Engineer: A tyrosine on one helix of the target meets a pair of acidic side chains from a 75-residue minibinder. The target is a PadR family transcriptional regulator from Thermoprotei, or possibly one domain of it.

Its sequence is: MTLREEPPLRRLKKKTGVECLWIYILAYLKSRDRYPYEIIHIIREKHGFDPGLVLPYVVFKKLEKANYVVSKTIGNRKYYSITDKGRRLLEDGLKYLEELVNSLKEAD

The starting design is: DEEEEELEELMQILSDMYENAKDDPEEMKDLLEALKRILKNAGKYFSPEHREMLRQFVKFMIREVKKRYEELLEQ

The predicted pose of the binder on its target:
């Protein structure tokens, strides 16, 4: 393991990664219903950070309380589905990030 | 009591994690490590009475997870 990444960039990755799990969760619910461990595995493999186990479950419950997702139990697994409200939040979040990136690239 | 509600919510989250993971040995192993960290670190965020309730619950869950993990390996 190498730790050659500059501290400010490492902090940015933390702030947009483990500290911003809701956008990852909603993104991976966009195309299909999933159970939490499924999303945890995807984040580890595709985005290169480990969100842990407890924090994602806390975030799922917060998203459900705010009606961005709903849940159902199939067999022993609790599956989550994104709502229309959740889709709009995801779209707004992605638009915000895109506009932020573009704005910073064009700074003069 | 907001602390009691937070404790109950955490205990329910841990139970949900078990139910979601109980047929997958890799997920059970990850859960075991998470429970061990909770047992070691979580006590500082609750009153002594609620801390003891959480510790007893987590110790119970660790035993159940270990038992289930061994059952999965024998299958």
């Amino acid at each position: 393991m190498t730790l050659r990444e500059e501290p400010p960039l490492r902090r940015l990755k933390k702030k947009t990664g483990v500290e911003c799990l809701w956008i990852y969760i909603l993104a991976y619910l966009k195309s299909r219903d999933r159970y939490p461990y499924e999303i945890i595995h995807i984040i580890r493999e595709k985005h290169g950070f480990d969100p842990g186990l407890v924090l994602p479950y806390v975030v799922f419950k917060k998203l459900e309380k705010a009606n961005y997702v709903v849940s159902k139990t199939i067999g022993n697994r609790k599956y989550y589905s994104i709502t229309d409200k959740g889709r709009r939040l995801l779209e707004d979040g992605l638009k915000y990030l895109e506009e932020l990136v573009n704005s910073l690239k064009e700074a003069d | 009591d907001e602390e009691e509600e937070e404790l109950e919510e955490l205990m329910q989250i841990l139970s949900d994690m078990y139910e979601n993971a109980k047929d997958d040995p890799e997920e059970m192993k990850d859960l075991l490590e998470a429970l061990k960290r909770i047992l070691k670190n979580a006590g500082k965020y609750f009153s002594p009475e609620h801390r003891e309730m959480l510790r007893q619950f987590v110790k119970f869950m660790i035993r159940e997870v270990k038992k289930r993990y061994e059952e999965l390996l024998e299958q």

How do they fit together?

Analyst: Every structure here is predicted, and every verdict on binding is drawn from those predictions, not from measurement. That tyrosine is Tyr37. On the binder's second helix, Glu27 and Asp30 lie against it, while Ala34 meets target Leu53. On the first helix, Ile13 and Met17 cover a patch formed by the target's Leu53, Val54, Tyr57, Val58 and Lys61.

Engineer: What does N20L do, in the binder's first helix?

Analyst: Asn20 makes a backbone hydrogen bond to target Arg77 and also bonds to the backbone of target Lys78. The variant is a poorer predicted binder, with no reliable placement on the target. A leucine side chain cannot hydrogen bond, which probably matters beside this strand.

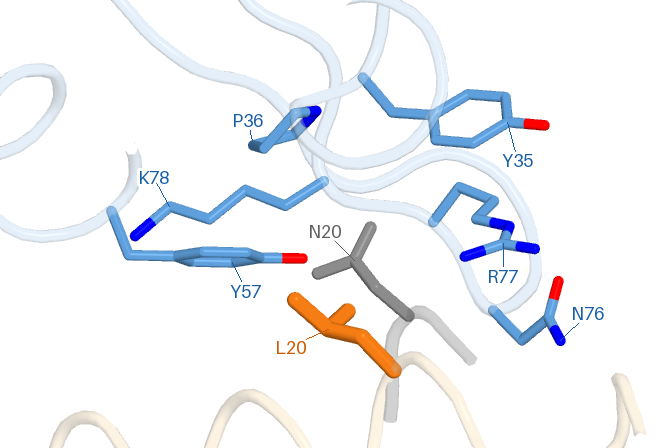
N20L is shown near target Tyr57, Arg77 and Lys78, with the old side chain gray, the new one orange and target residues blue. These views use one predicted model apiece and draw its polar contacts as dashes; the description keeps to bonds found in a majority of the models.

Engineer: How about E27K with A34N, both in the second helix?

Analyst: Glu27 rests on target Tyr37 and forms a salt bridge with Arg77, and Ala34 touches target Leu53. Together the edits give a far poorer predicted binder whose position is uncertain. Lysine may repel Arg77, and asparagine may suit a greasy neighbor badly, but the effects cannot be separated.

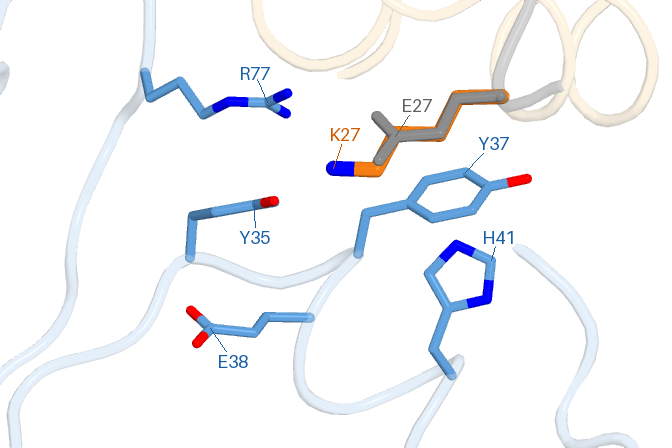
E27K is overlaid on the earlier pose, near target Tyr35, Tyr37 and Arg77.

Engineer: And A34W alone?

Analyst: Ala34 sets just a methyl group against target Leu53. With tryptophan, the design is a poorer predicted binder. No dependable complex emerges, perhaps because the ring needs more room than there is.

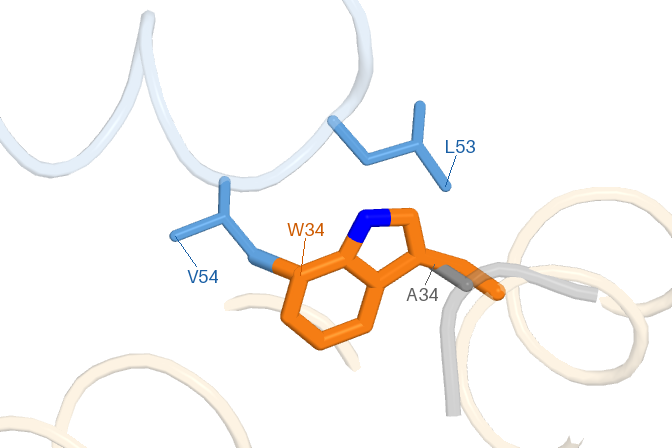
A34W appears beside target Leu53 and Val54.

Engineer: What happens with L14W and E27R?

Analyst: Leu14, in the first helix, only grazes target Val54, while Glu27 pairs with target Arg77. This is a much poorer predicted binder, and its contacts are unclear. Charge repulsion, the added bulk or both could be responsible.

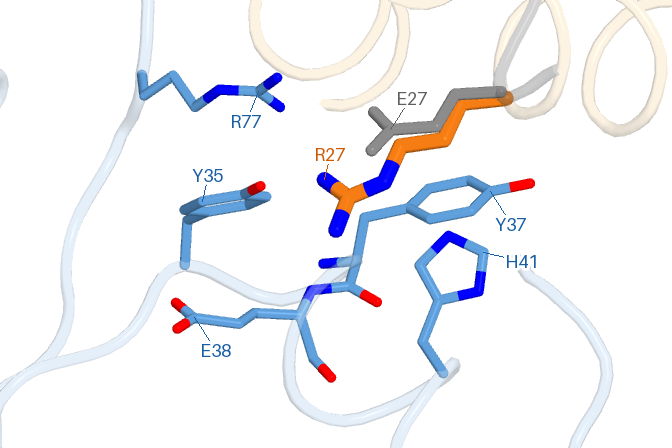
E27R is overlaid on the earlier pose, beside target Tyr37 and Arg77.

Engineer: What about D30V?

Analyst: Asp30 lies against target Tyr37, hydrogen bonds to it and forms a salt bridge with Arg44. This single edit makes a far poorer predicted binder, without a trustworthy docking position. Valine can supply neither polar interaction, and its branched shape also sits less comfortably in helices, so both may contribute.

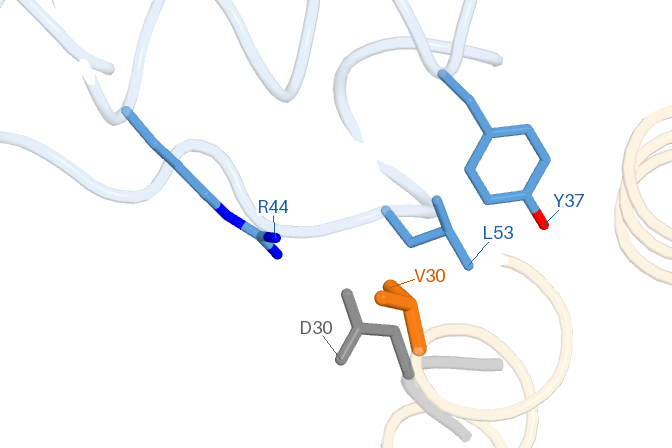
D30V is drawn with target Tyr37, Arg44 and Leu53.

Engineer: How does E9R with A34V fare?

Analyst: Glu9, in the first helix, brushes target Lys61, and Ala34 sits on target Leu53. The result is a much poorer predicted binder that finds no clear seat. Arginine brings positive charge toward a lysine, and valine might crowd Leu53, though neither edit is isolated.

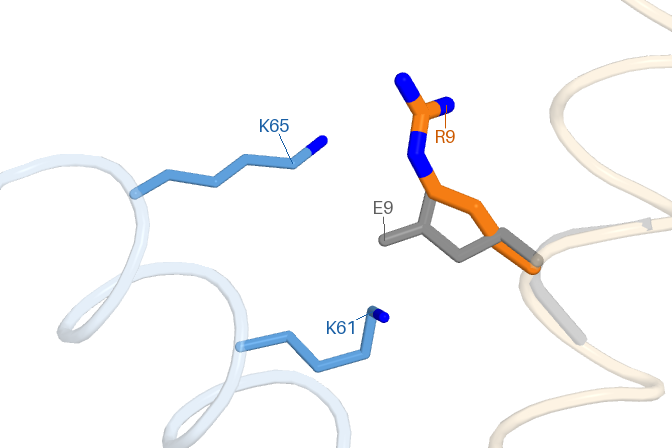
E9R is overlaid on the earlier pose, near target Lys61 and Lys65.

Engineer: And L14F combined with E27K?

Analyst: Leu14 has marginal contact with target Val54, whereas Glu27 engages target Tyr37 and Arg77. The variant is a far poorer predicted binder, with no convincing arrangement. A positive residue at 27 keeps accompanying large losses, which suggests repulsion from Arg77, although another edit is always present.

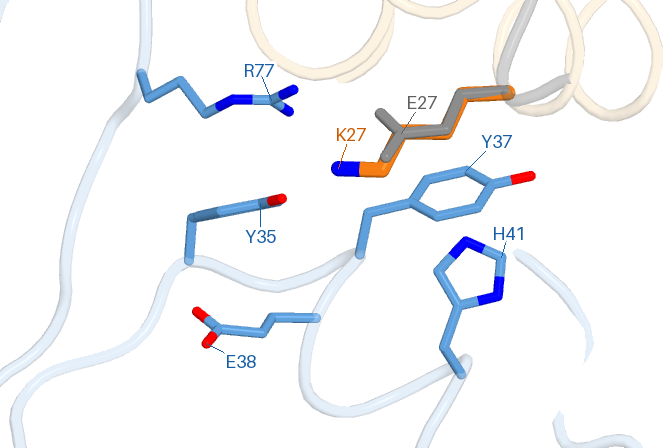
E27K is overlaid on the earlier pose, among target Tyr37, Glu38, His41 and Arg77.

Engineer: What does A34Y give?

Analyst: It replaces the methyl group facing target Leu53 and gives a far poorer predicted binder. The bound geometry is uncertain, but as with tryptophan, crowding by the ring is a plausible cause.

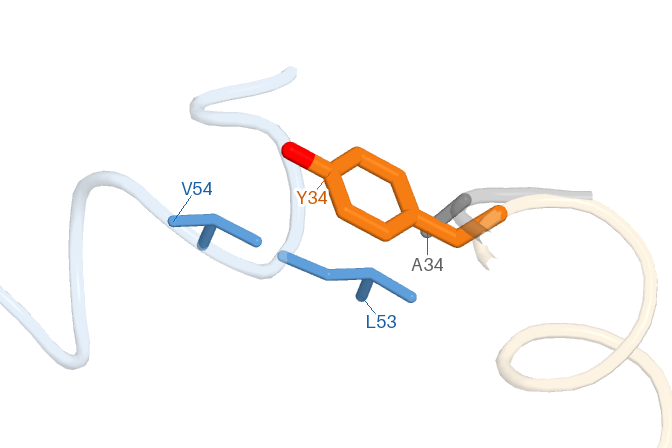
A34Y is shown next to target Leu53 and Val54.

Engineer: What comes of A21E with E27D?

Analyst: Ala21, in the first helix, scarcely reaches target Arg77, the salt-bridge partner of binder Glu27. The pair yields a much poorer predicted binder that cannot be placed with confidence. Aspartate keeps the charge but shortens the reach, and glutamate puts a charge near aromatic rings, so either may be at fault. The starting design remains the best design so far.

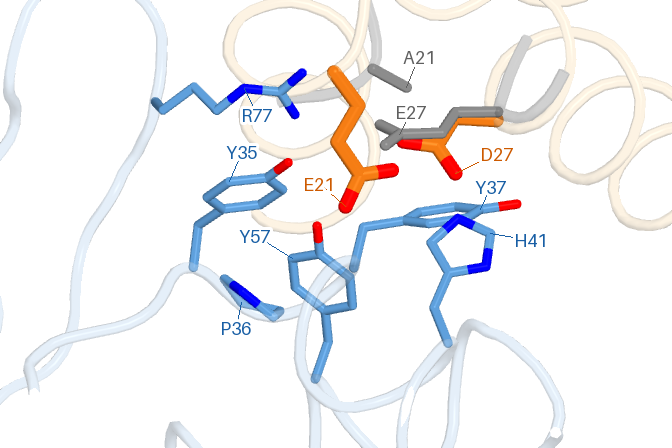
E27D and A21E are overlaid on the earlier pose, near target Tyr37, Tyr57 and Arg77.

Engineer: How about E19N with A21L?

Analyst: Glu19, also in the first helix, skims target Asn76, and Ala21 skims target Arg77. This variant is a better predicted binder, and both edits carry forward. Asn19 makes a backbone hydrogen bond to Asn76, and Leu21 settles against target Tyr37. Binder Asn20 and Asp23 gain hydrogen bonds to target Tyr57 and Asn76 respectively, while binder Ile13 loses contact with Tyr57. Covering the Tyr37 ring and fitting the Asn76 loop may both help, so neither edit gets sole credit.

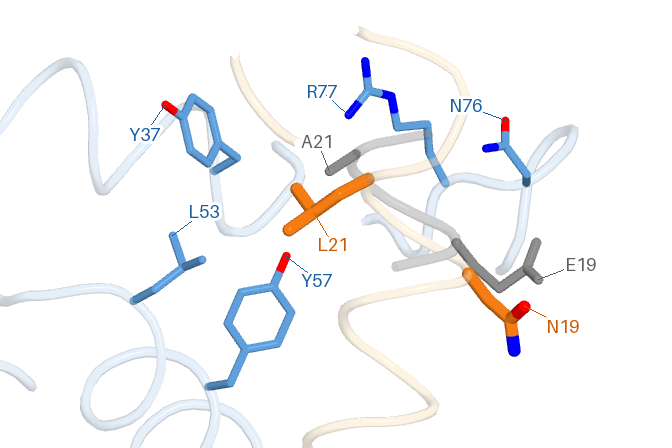
A21L and E19N appear with target Tyr37, Tyr57, Asn76 and Arg77.

Engineer: What does Q12E do, earlier in that helix?

Analyst: Gln12 lightly touches target Lys61. The variant is about as good a predicted binder as the best design so far, and the edit is not kept. Glu12 forms a salt bridge with Lys61, but binder Asn20 loses its bond to target Tyr57. These may cancel, or the bridge may simply be worth little.

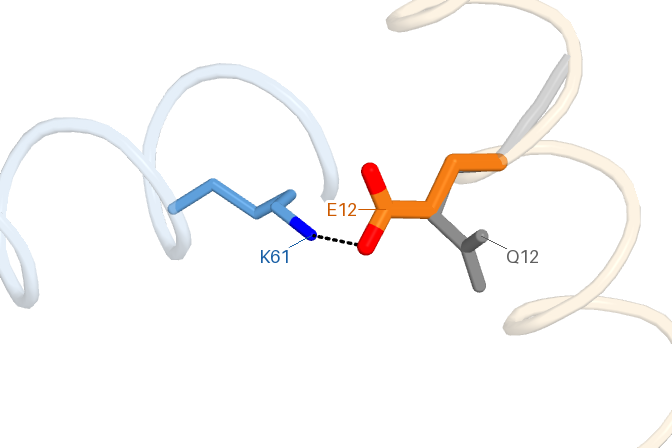
Q12E is drawn beside target Lys61.

Engineer: And N20D?

Analyst: Asn20 now hydrogen bonds to target Tyr57 as well as the strand at Arg77 and Lys78. Aspartate makes a better predicted binder, which becomes the best design so far. Asp20 keeps those bonds and nestles against target Tyr35, Tyr57 and Arg77. Elsewhere in the binder, Asp16 gains a salt bridge to Lys78, Ile13 regains Tyr57, and Lys22 meets target Asn76 as Asp23 loses its bond there. A negative charge of nearly unchanged shape probably suits this basic strand.

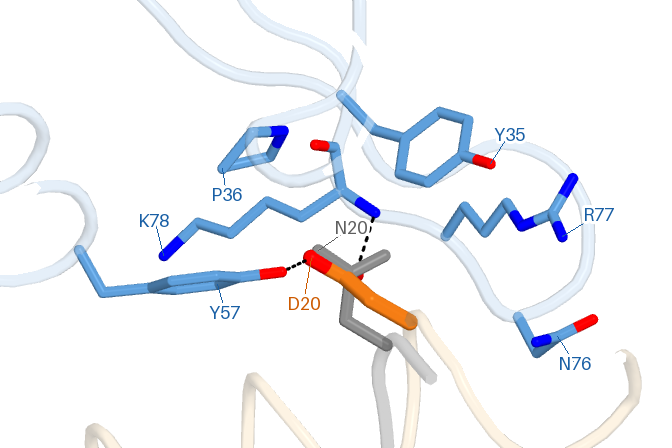
N20D is shown among target Tyr35, Tyr57, Arg77 and Lys78.

Engineer: What about D20I with E27Y?

Analyst: Asp20 holds that network, and Glu27 now hydrogen bonds to target Tyr35 besides contacting Tyr37 and Arg77. Replacing both leaves a far poorer predicted binder with no settled position. Losing the polar group at 20 is a likely cause, echoing N20L, but the bulky tyrosine may contribute.

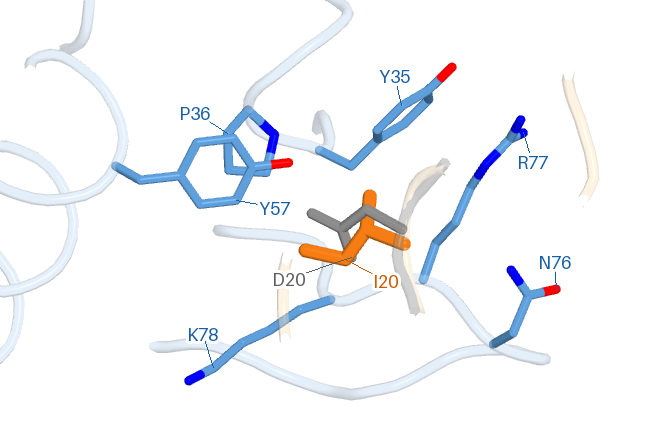
D20I is overlaid on the earlier pose, near target Tyr57, Arg77 and Lys78.

Engineer: How does A34Q fare?

Analyst: Ala34 still rests against target Leu53. The glutamine variant is a poorer predicted binder. Gln34 gives up that contact and merely brushes target Val54. Some contacts appear elsewhere, but binder Asn19 and Asp20 lose their hydrogen bonds to target Asn76 and Lys78 respectively. The longer side chain seems to shift the binder, with effects across the interface.

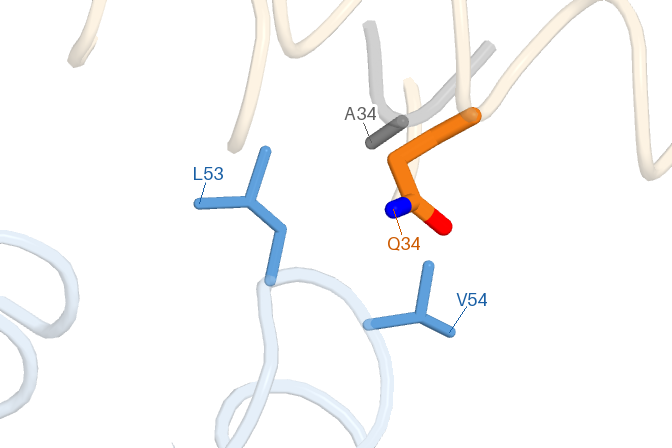
A34Q appears near target Leu53 and Val54.

Engineer: And D20G together with D23I?

Analyst: Asp20 links target Tyr57 to the strand, while Asp23, in the binder's loop, hardly touches target Asn76. The outcome is a much poorer predicted binder. Ile23 lies against target Asn76 and Arg77, but Gly20 retains only the backbone bond to Arg77. Binder Asp16 also loses its salt bridge, among other contacts. Removing the aspartate plausibly dominates, and glycine can loosen a helix, though D23I may share the blame.

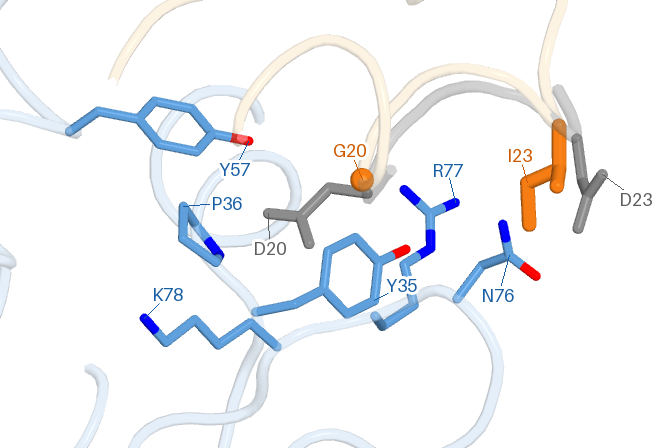
D20G and D23I are drawn with target Tyr57, Asn76, Arg77 and Lys78.

Engineer: What does L21F give?

Analyst: Leu21 leans on target Tyr37. With phenylalanine, the design is neither a clearly better nor a clearly poorer predicted binder, and leucine stays. Phe21 additionally reaches target Leu53 and Tyr57, but binder Asp20 stops packing against target Tyr35 and Tyr57, and binder Asp16 loses its salt bridge. The ring apparently trades some contacts for others.

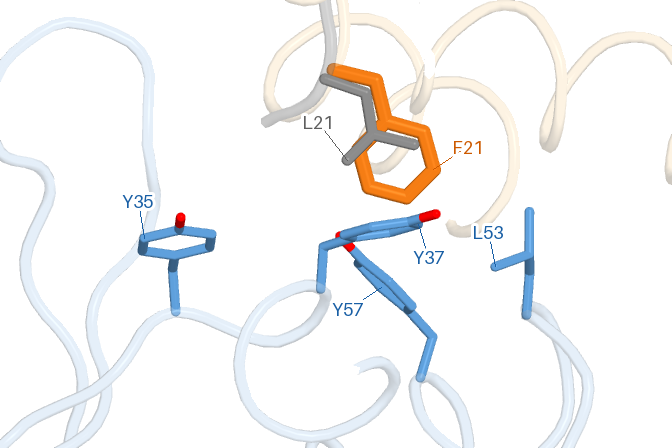
L21F is shown among target Tyr35, Tyr37, Leu53 and Tyr57.

Engineer: What happens with E27M and I38L?

Analyst: Glu27 contacts target Tyr35, Tyr37 and Arg77, while Ile38, further along the second helix, just grazes target Val54. The variant is a better predicted binder, and both edits are kept. Met27 lies against Tyr37 without the hydrogen bond or salt bridge, and Leu38 has no consistent target contact. The salt bridge is therefore dispensable in this setting. A flexible nonpolar chain may suit the ring, or leucine may improve the binder's own helix, but the contacts alone do not explain the gain.

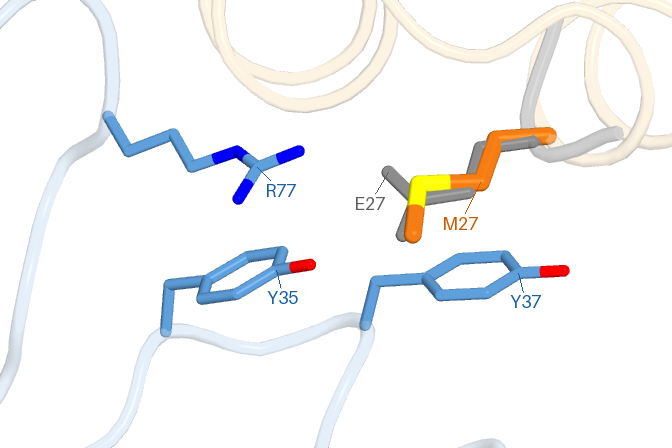
E27M appears beside target Tyr35, Tyr37 and Arg77.

Engineer: How about L10M with D30Y?

Analyst: Leu10, in the first helix, only skims target Val54. Asp30 bonds to target Tyr37 and Arg44 and now also touches Leu53. These edits produce a far poorer predicted binder. Met10 makes no lasting target contact. Tyr30 keeps Leu53 and hydrogen bonds to target Asp50, but abandons Tyr37 and Arg44, while binder Asn19 and Asp20 lose bonds to the target's loop and strand. Given D30V, losing the aspartate is the likelier cause.

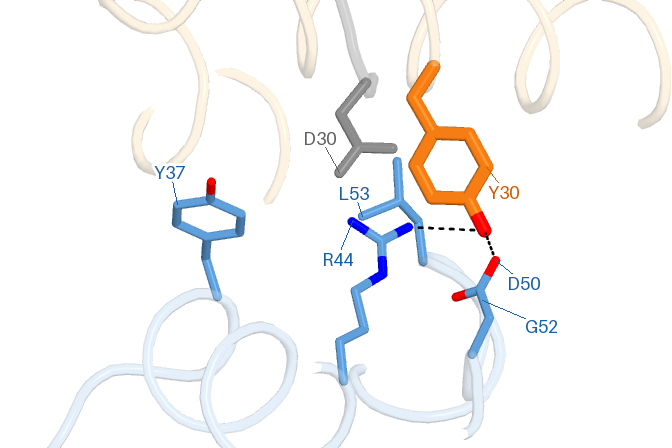
D30Y is drawn with target Tyr37, Arg44, Asp50 and Leu53.

Engineer: Which design is best overall?

Analyst: The one carrying E19N, N20D, A21L, E27M and I38L. It is a far better predicted binder than the start, and its interface is modelled with confidence.

Its sequence is: DEEEEELEELMQILSDMYNDLKDDPEMMKDLLEALKRLLKNAGKYFSPEHREMLRQFVKFMIREVKKRYEELLEQ

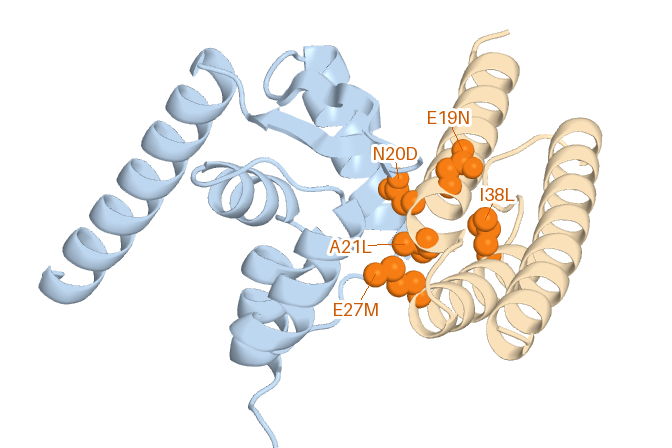
The whole final complex shows the target in pale blue, the binder in pale orange and the side chains that differ from the start as orange spheres.

Engineer: What does this target want from a binder?

Analyst: The predictions favor a nonpolar center flanked by well-placed acids. Binder Ile13 and Met17 cover the target helix from Leu53 to Lys61, and binder Leu31 adds to the packing on Leu53, though no variant tests these positions. Against target Tyr37, leucine or phenylalanine fits at binder position 21 and methionine at 27, bearing in mind that Leu21 and Met27 each arrive with a partner edit. Position 34 does best as a small alanine.

The favored acids are binder Asp20, facing target Tyr57 and the Arg77 and Lys78 strand, and binder Asp30, facing target Tyr37 and Arg44. At the rim, binder Glu9 and Asp16 pair with target Lys65 and Lys78 respectively, and binder Asn19 and Lys22 meet target Asn76.

The predictions argue against stripping the polar side chain from 20, replacing Asp30 or enlarging 34, and, less certainly, against positive charge at 27. They also give little reward to a new contact that costs an existing one.